# Substitutions in a minibinder against a bacterial thioredoxin peroxidase

The target, a bacterial thioredoxin peroxidase: MKKWITALTCVTLLLTITMYGAFASESESTSLVTKEAPDFTAQAIMPDNSITDLTLSSYRGEYVVLFFYPLDFTFVCPSEIIAFNKDLKKFKDRNTAVIGVSVDSPYTHYAWRHTQPENGGIGQIGFPLVADLNKKISRQYGVLFDESVALRGLFLIDKQGVVRHQVVNDLPLGRNVAEAIRMVDALQFTEEHGEVCPANWELGKEGMKPTAEGVAEYLKKHAE

The starting binder, 94 residues long: SAIEARIAQLEVESAILKAEVAEAEAELRDAQRRGAPRAEIRRAKERVRASKVDFMVTRKEIIALLVFMNDDGDEPLRIVKSYRGELQPYRDVF

Backbone model:
């Protein structure tokens, strides 16, 4: 009688331990690539200077370049915002929306848009800036630094709302806007042709068929 | 007005956040004085930075709302000058 009660208790305890172990073994990945972009609704300053709610999932059917930056009215951030705005037509021509995010309020974004670059502003720009006041968006994207500001994260989101590419730079390292455009081109190429983009691929170059024969054929042509 | 009510709310939040900065700074000084482990000192520094950022973001919003209410066409330059003057004591956050 004691042996059977002890054996049943051990089996029950082992089953609960293995179930807890299975749940605990699932680690949270820091990469969002291949996953649905975390959705959000937050106030944003729009290109027309209106302050309204922006919902990320409302962009289904377009590509999105969602990029994070630490704070308005700092040193590196204006240069990046202005660089994205300079190339905004190239993104629009690719069915790609550009959205900036920081922990600043929408009124701080408004003031920044109304300050000229020579005074530390960005001027009037053609894409929205989202106010991540409670830092929830930056936390969900894994770019919140020291519970304070966002790192320089950039996320390419496809038409189905899936993250296909990301970059996360440290605070002093500005991003390369041309690389973001190249990655939009690469994504659209592979979607259209069912081929992969090999190293250093650019729009206008050939892809590689995702088979042993296709890889061998490509490498035969391009291995020097 | 709704903006004036928001400013009043933010002034209350700002006072709370300023006190939180002082508390976080005191915790860091205490950890350093005790010779606390590096991990504890690092976490205390993180709390100081986060509390200072929260305070600065709140002050920026108050200043931006005051300028928004008093828009005279040249207010963006006044915002920049006000940020630099009011937030100068917190310059070491960045």
């Amino acid at each position: 009688m004691k042996k059977w009660i002890t054996a049943l208790t051990c089996v029950t305890l082992l089953l609960t331990i293995t179930m807890y172990g299975a749940f605990a073994s699932e680690s949270e990945s820091t990469s969002l690539v291949t996953k649905e972009a975390p959705d959000f609704t937050a106030q944003a300053i729009m290109p027309d200077n209106s302050i309204t709610d922006l919902t990320l999932s409302s962009y289904r059917g377009e590509y999105v370049v969602l990029f994070f930056y630490p704070l308005d009215f700092t040193f590196v951030c204006p240069s990046e915002i202005i660089a994205f705005n300079k190339d905004l037509k190239k993104f629009k021509d690719r069915n790609t929306a550009v959205i900036g995010v920081s922990v600043d309020s929408p009124y701080t974004h408004y003031a920044w848009r109304h300050t000229q670059p020579e005074n530390g502003g960005i001027g009037q720009i053609g894409f929205p800036l989202v106010a991540d006041l409670n830092k929830k968006i930056s936390r969900q994207y894994g770019v919140l630094f020291d519970e304070s500001v966002a790192l320089r994260g950039l996320f390419l989101i496809d038409k189905q709302g899936v993250v296909r590419h990301q970059v996360v730079n440290d605070l002093p390292l500005g991003r390369n806007v041309a690389e973001a455009i190249r990655m939009v081109d690469a994504l659209q190429f592979t979607e259209e042709h069912g081929e992969v983009c090999p190293a250093n691929w650019e729009l206008g170059k050939e892809g590689m068929k995702p088979t042993a024969e296709g890889v061998a054929e490509y490498l035969k042509k391009h291995a020097e | 007005s709704a903006i004036e009510a928001r400013i009043a709310q933010l002034e209350v939040e700002s006072a709370i956040l300023k006190a939180e900065v002082a508390e976080a700074e005191a915790e860091l000084r205490d950890a350093q004085r005790r010779g606390a482990p590096r991990a504890e000192i690092r976490r205390a520094k993180e709390r100081v930075r986060a509390s200072k950022v929260d305070f600065m973001v709140t002050r920026k919003e108050i200043i931006a709302l005051l300028v928004f209410m008093n828009d005279d066409g040249d207010e963006p330059l006044r915002i920049v000058k006000s940020y630099r003057g009011e937030l100068q004591p917190y310059r070491d956050v960045f």

The site on the target comprised a helix bearing Y107, T108, Y110 and A111, a largely hydrophobic loop around F73, and a more polar loop from F145 to V149. The binder laid helix 2 across this surface, with helix 3 alongside. All structures and binding effects described here were computed, and however plausible, none was measured.

## Helix 2 and the flanking contacts

The first design carried A64H, at a helix 2 alanine that rested against target Y107. Given this substitution, the binder was predicted to bind far worse than the start, then the current lead. No reliable complex emerged, perhaps because an imidazole ring had no room between the helices.

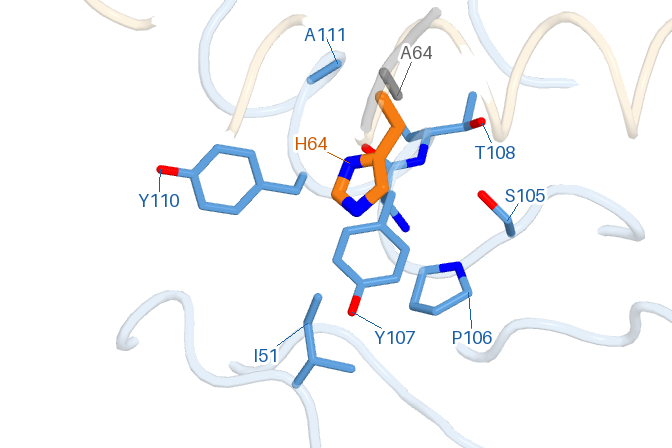
A64H laid onto the earlier pose near target Y107, T108 and A111, with the old side chain gray, the new one orange and target residues blue. In every panel, a dashed line is a polar contact in that particular model; the discussion ignores those that don't recur across predictions.

R49M replaced an arginine that formed a salt bridge with target D146 and touched target F145 and S148. In the model, it disfavored binding. Methionine kept only the F145 contact, the binder shifted, and the salt bridge from binder D54 to target K135 disappeared. The positive charge had probably anchored this end of the helix.

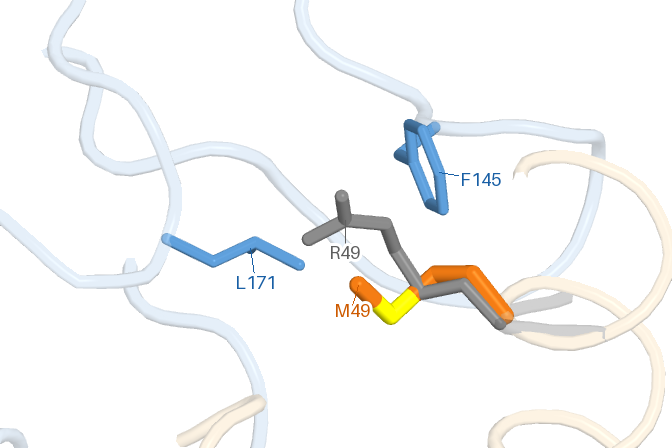
R49M near target F145 and L171, with the old binder laid onto the new pose.

E61R/V80A/F94Y altered a glutamate against target S105, a valine grazing target F73 and T115, and the terminal phenylalanine on target L71 and V149. The combination hurt predicted binding severely. With no dependable pose, the contacts could not say why.

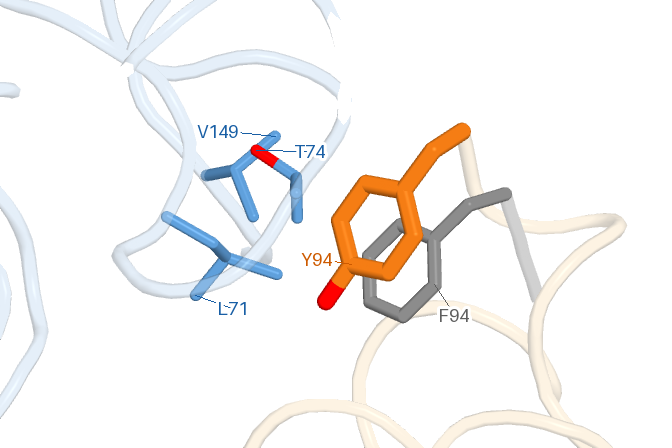
F94Y laid onto the earlier pose near target L71, T74 and V149.

Y83L changed a helix 3 tyrosine that only brushed target F73. Afterward, the binder was expected to hold on about as tightly as the current lead. Leucine made fuller contact with F73, apparently too little to matter, and was not kept.

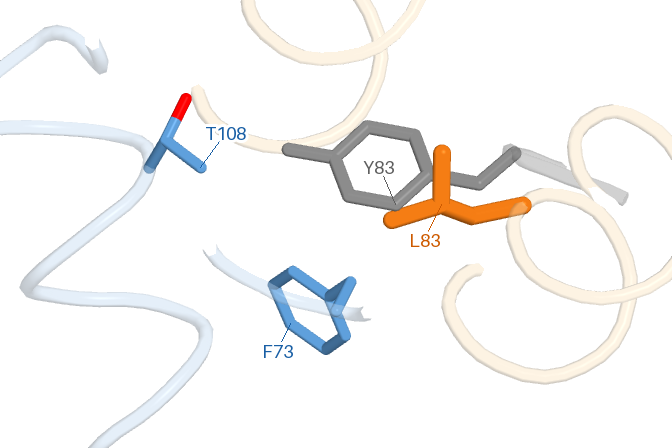
Y83L beside target F73 and T108.

F68D/D71L/F94G removed a ring lying on target Y107 and Y110, an aspartate skimming Y110, and the ring on target L71 and V149. With these changes, the binder was predicted to bind far worse. It could not be placed with confidence. Stripping aromatic cover from two hydrophobic patches was a plausible cause, though the effects could not be separated.

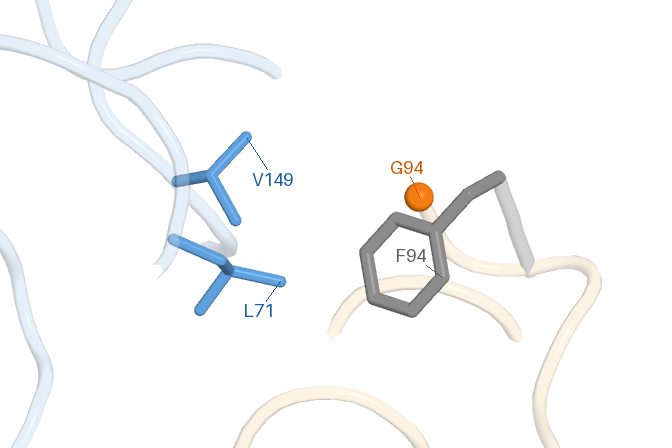
F94G laid onto the earlier pose near target L71 and V149.

## Opposite the target's Y107 helix

A64G returned to the alanine against target Y107. This substitution strongly favored modelled binding, and the design became the current lead. Glycine itself only grazed target Y107, T108 and A111, but the backbone of binder K60 and E61 now hydrogen-bonded to target T108, and binder V67 reached target Y110. Glycine usually costs a helix some stability, yet here losing the methyl seemed to let the surfaces close up, which also fitted the histidine result.

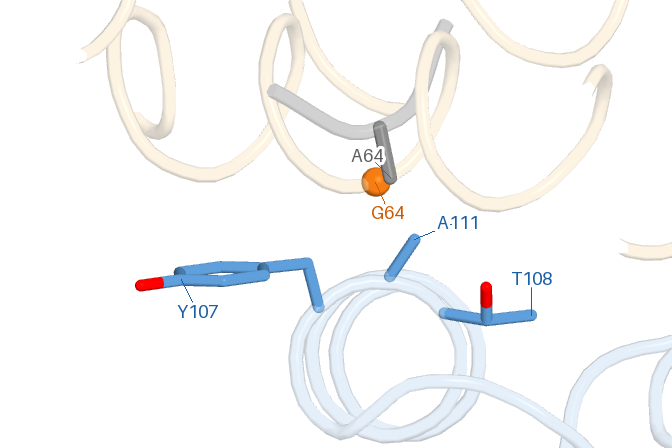
A64G facing target Y107, T108 and A111.

K60I/D71Y/L77P was built on that lead. Binder K60 had bonded to target D104, T108 and the D72 backbone, binder D71 had hydrogen-bonded to target Y110, and binder L77 had touched target N119. The set hurt computed binding badly. In a shifted pose, isoleucine lay along target L71 to T74 without the lysine's polar bonds, tyrosine scarcely reached Y110, and proline still met N119. Losing those bonds and putting proline in helix 3 were both likely costs.

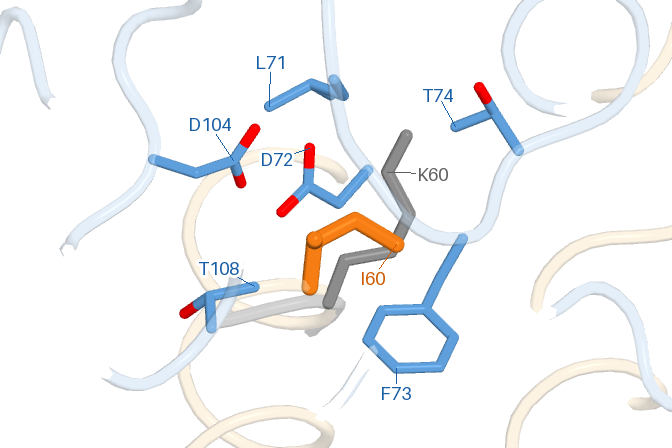
K60I near target D72, F73 and D104, with the old binder laid onto the new pose.

A50I/E61R/V67M changed an alanine skimming target D146 to S148, the glutamate at target S105 and T108, and the valine on target Y110 and A111. The binder was then expected to hold on far more loosely than the current lead. Its pose moved: isoleucine met target F145 and D146, arginine found no stable partner, and methionine kept only A111. Both designs containing E61R had fared poorly, but neither isolated it.

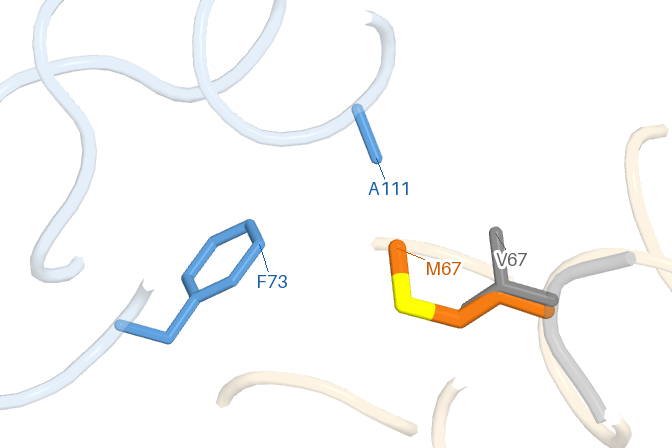
V67M near target F73 and A111, with the old binder laid onto the new pose.

V53I/K60H/E61L replaced the valine on target S148 and V149, the lysine paired with target D104, and the glutamate on target S105. Given all three, the binder was predicted to bind far worse. Isoleucine touched target F145 and V149, and leucine hardly reached target L133. Histidine kept the hydrogen bonds but not the salt bridge, while binder R49 swapped target D146 for D170. Disrupted charge pairing may have contributed.

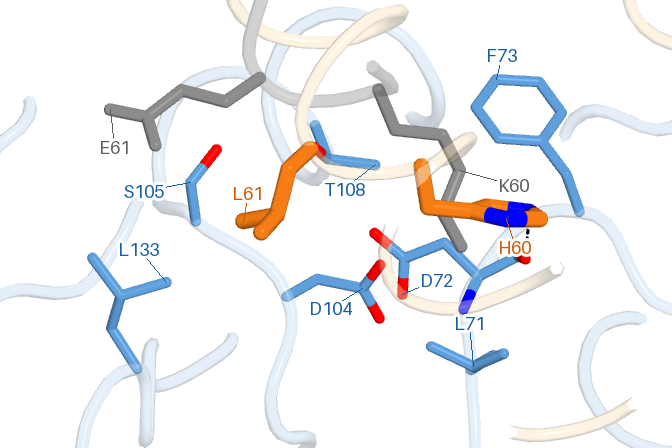
K60H/E61L among target D72, F73, D104, S105 and T108.

## The edges of the site

F68V shrank a side chain that spanned target I51, Y107 and Y110. Its influence on modelled binding was neutral, and it was not retained. Valine kept only Y110, while binder E61 gained contact with Y107. A smaller hydrophobic residue seemed sufficient here.

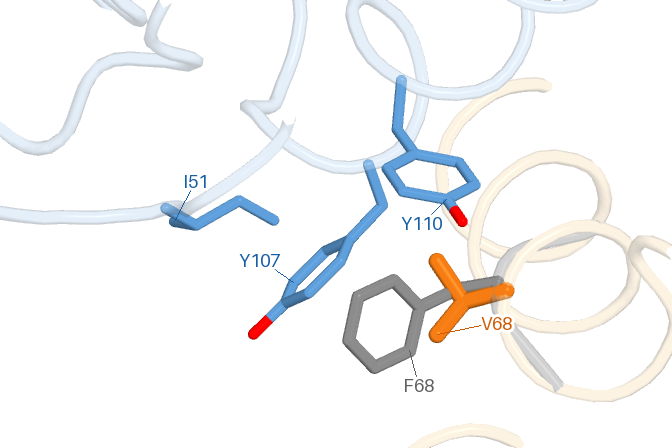
F68V beside target I51, Y107 and Y110.

V67Y enlarged the valine on target Y110 and A111. On evaluation, it hurt predicted binding. Tyrosine kept Y110 but traded A111 for target H114, and the distant binder F94 lost target L171. The ring was probably too bulky to sit where valine had.

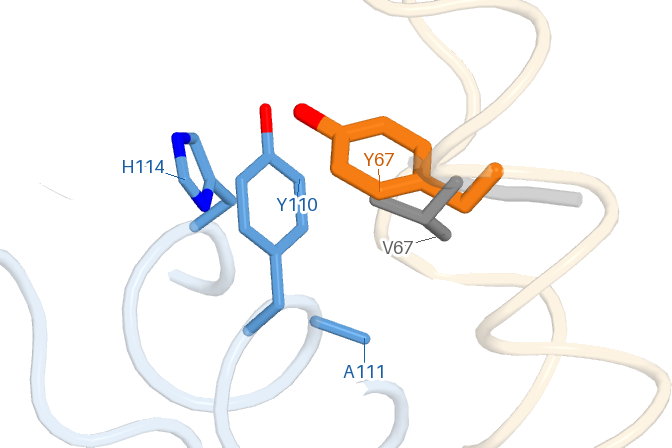
V67Y near target Y110, A111 and H114.

A50Y put a ring where alanine had lightly touched target D146, E147 and S148. The binder's predicted grip stayed about that of the current lead, which remained in place. Tyrosine leaned on S148, suggesting a position with spare room but little to gain.

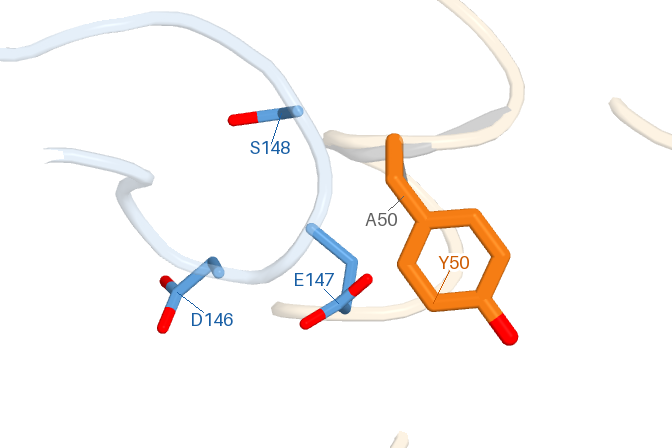
A50Y beside target D146, E147 and S148.

## Helices 2 and 3 around target H114 and F73

V53M/G64M/P76D changed the valine on target S148 and V149, the glycine facing target T108, and a proline against target H114. So altered, the binder was expected to bind far worse. No trustworthy pose was found. Methionine at position 64 was the natural suspect, given the other residues tried there, although it was not tested alone.

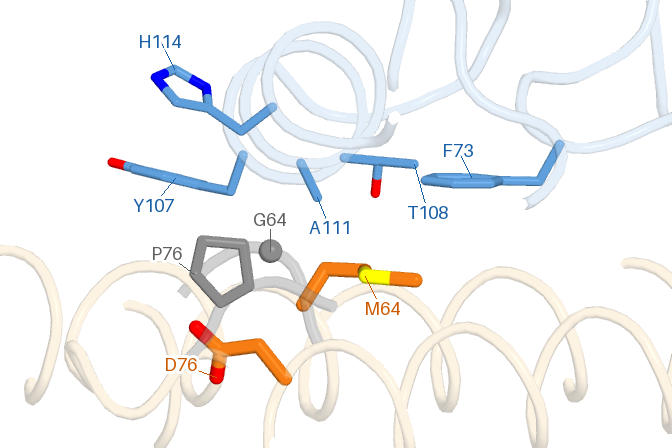
G64M/P76D near target Y107, T108, A111 and H114.

I63M/P76Q/R84M replaced an isoleucine without lasting target contact, the proline on target H114, and an arginine hydrogen-bonded to the target N119 backbone. Together they favored predicted binding, and this design became the current lead. Both methionines settled against target F73, whose backbone gained a hydrogen bond from binder R91. Glutamine only brushed H114, and binder D71 let go of target Y110. Enclosing F73 in flexible hydrophobic side chains probably outweighed the losses, though no single substitution could be credited.

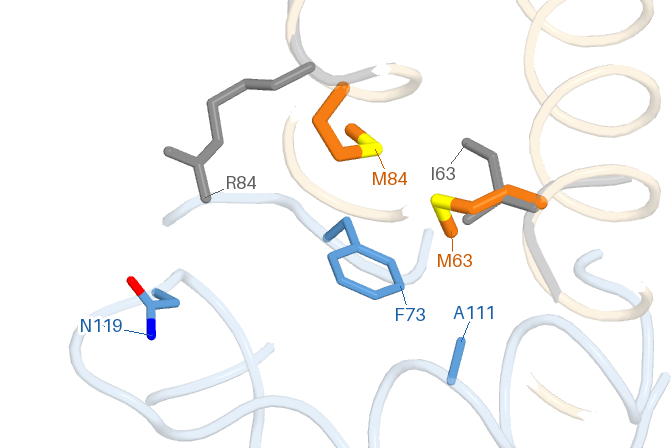
I63M/R84M near target F73, A111 and N119.

E46H/E61Y/R91K altered, in that new lead, a glutamate close to the like-charged target D146, the glutamate on target S105, and the arginine bonded to the target F73 backbone. The combination neither helped nor hurt computed binding. Histidine hydrogen-bonded to D146 and tyrosine added target Y107 and L133, but lysine lost the F73 bond. Gains and losses may have cancelled.

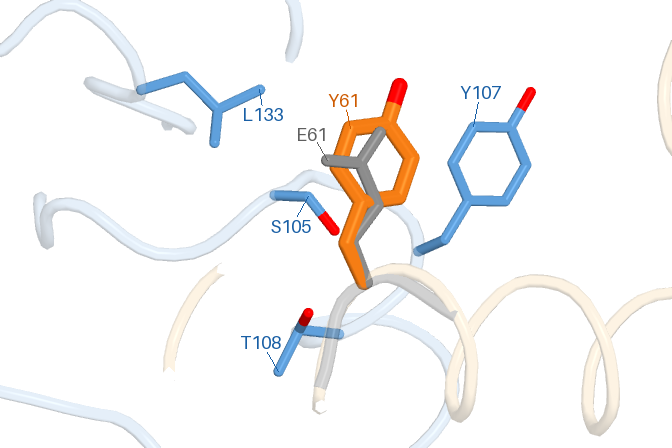
E61Y among target S105, Y107, T108 and L133.

## The whole interface

The best design carried I63M/A64G/P76Q/R84M and was predicted to bind far better than the start, with a confidently modelled interface.

Its sequence: SAIEARIAQLEVESAILKAEVAEAEAELRDAQRRGAPRAEIRRAKERVRASKVDFMVTRKEIMGLLVFMNDDGDEQLRIVKSYMGELQPYRDVF

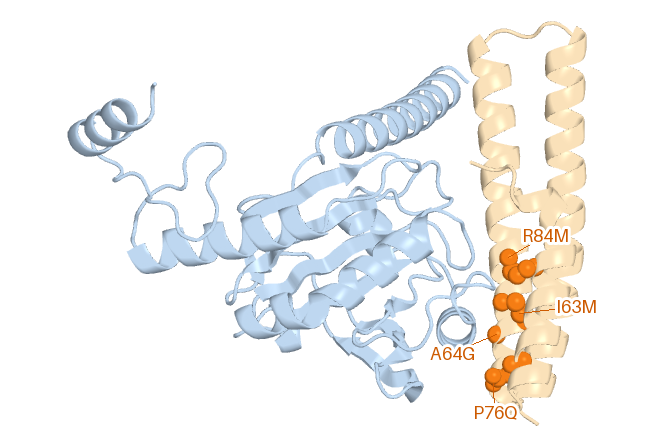
The final complex, with the target pale blue, the binder pale orange and side chains that differ from the start as orange spheres.

The predictions favored a binder helix lying close against the target's Y107 helix, with glycine at binder position 64 and a compact valine at 67. Binder position 68 accepted either phenylalanine or valine. They also favored complementary charges, with binder R49 against target D146, binder K60 against target D104, and binder D54 against target K135, although only R49 was tested alone. Around target F73, the best model placed hydrophobic side chains at binder positions 63, 80 and 84, with binder R91 bonding to the backbone.

The models argued against bulk at binder position 64, a large ring at 67, and loss of the charge at 49. Less certainly, since these came only in combinations, they disfavored replacing binder K60 or F94, and placing arginine at 61, aspartate at 68 or proline at 77.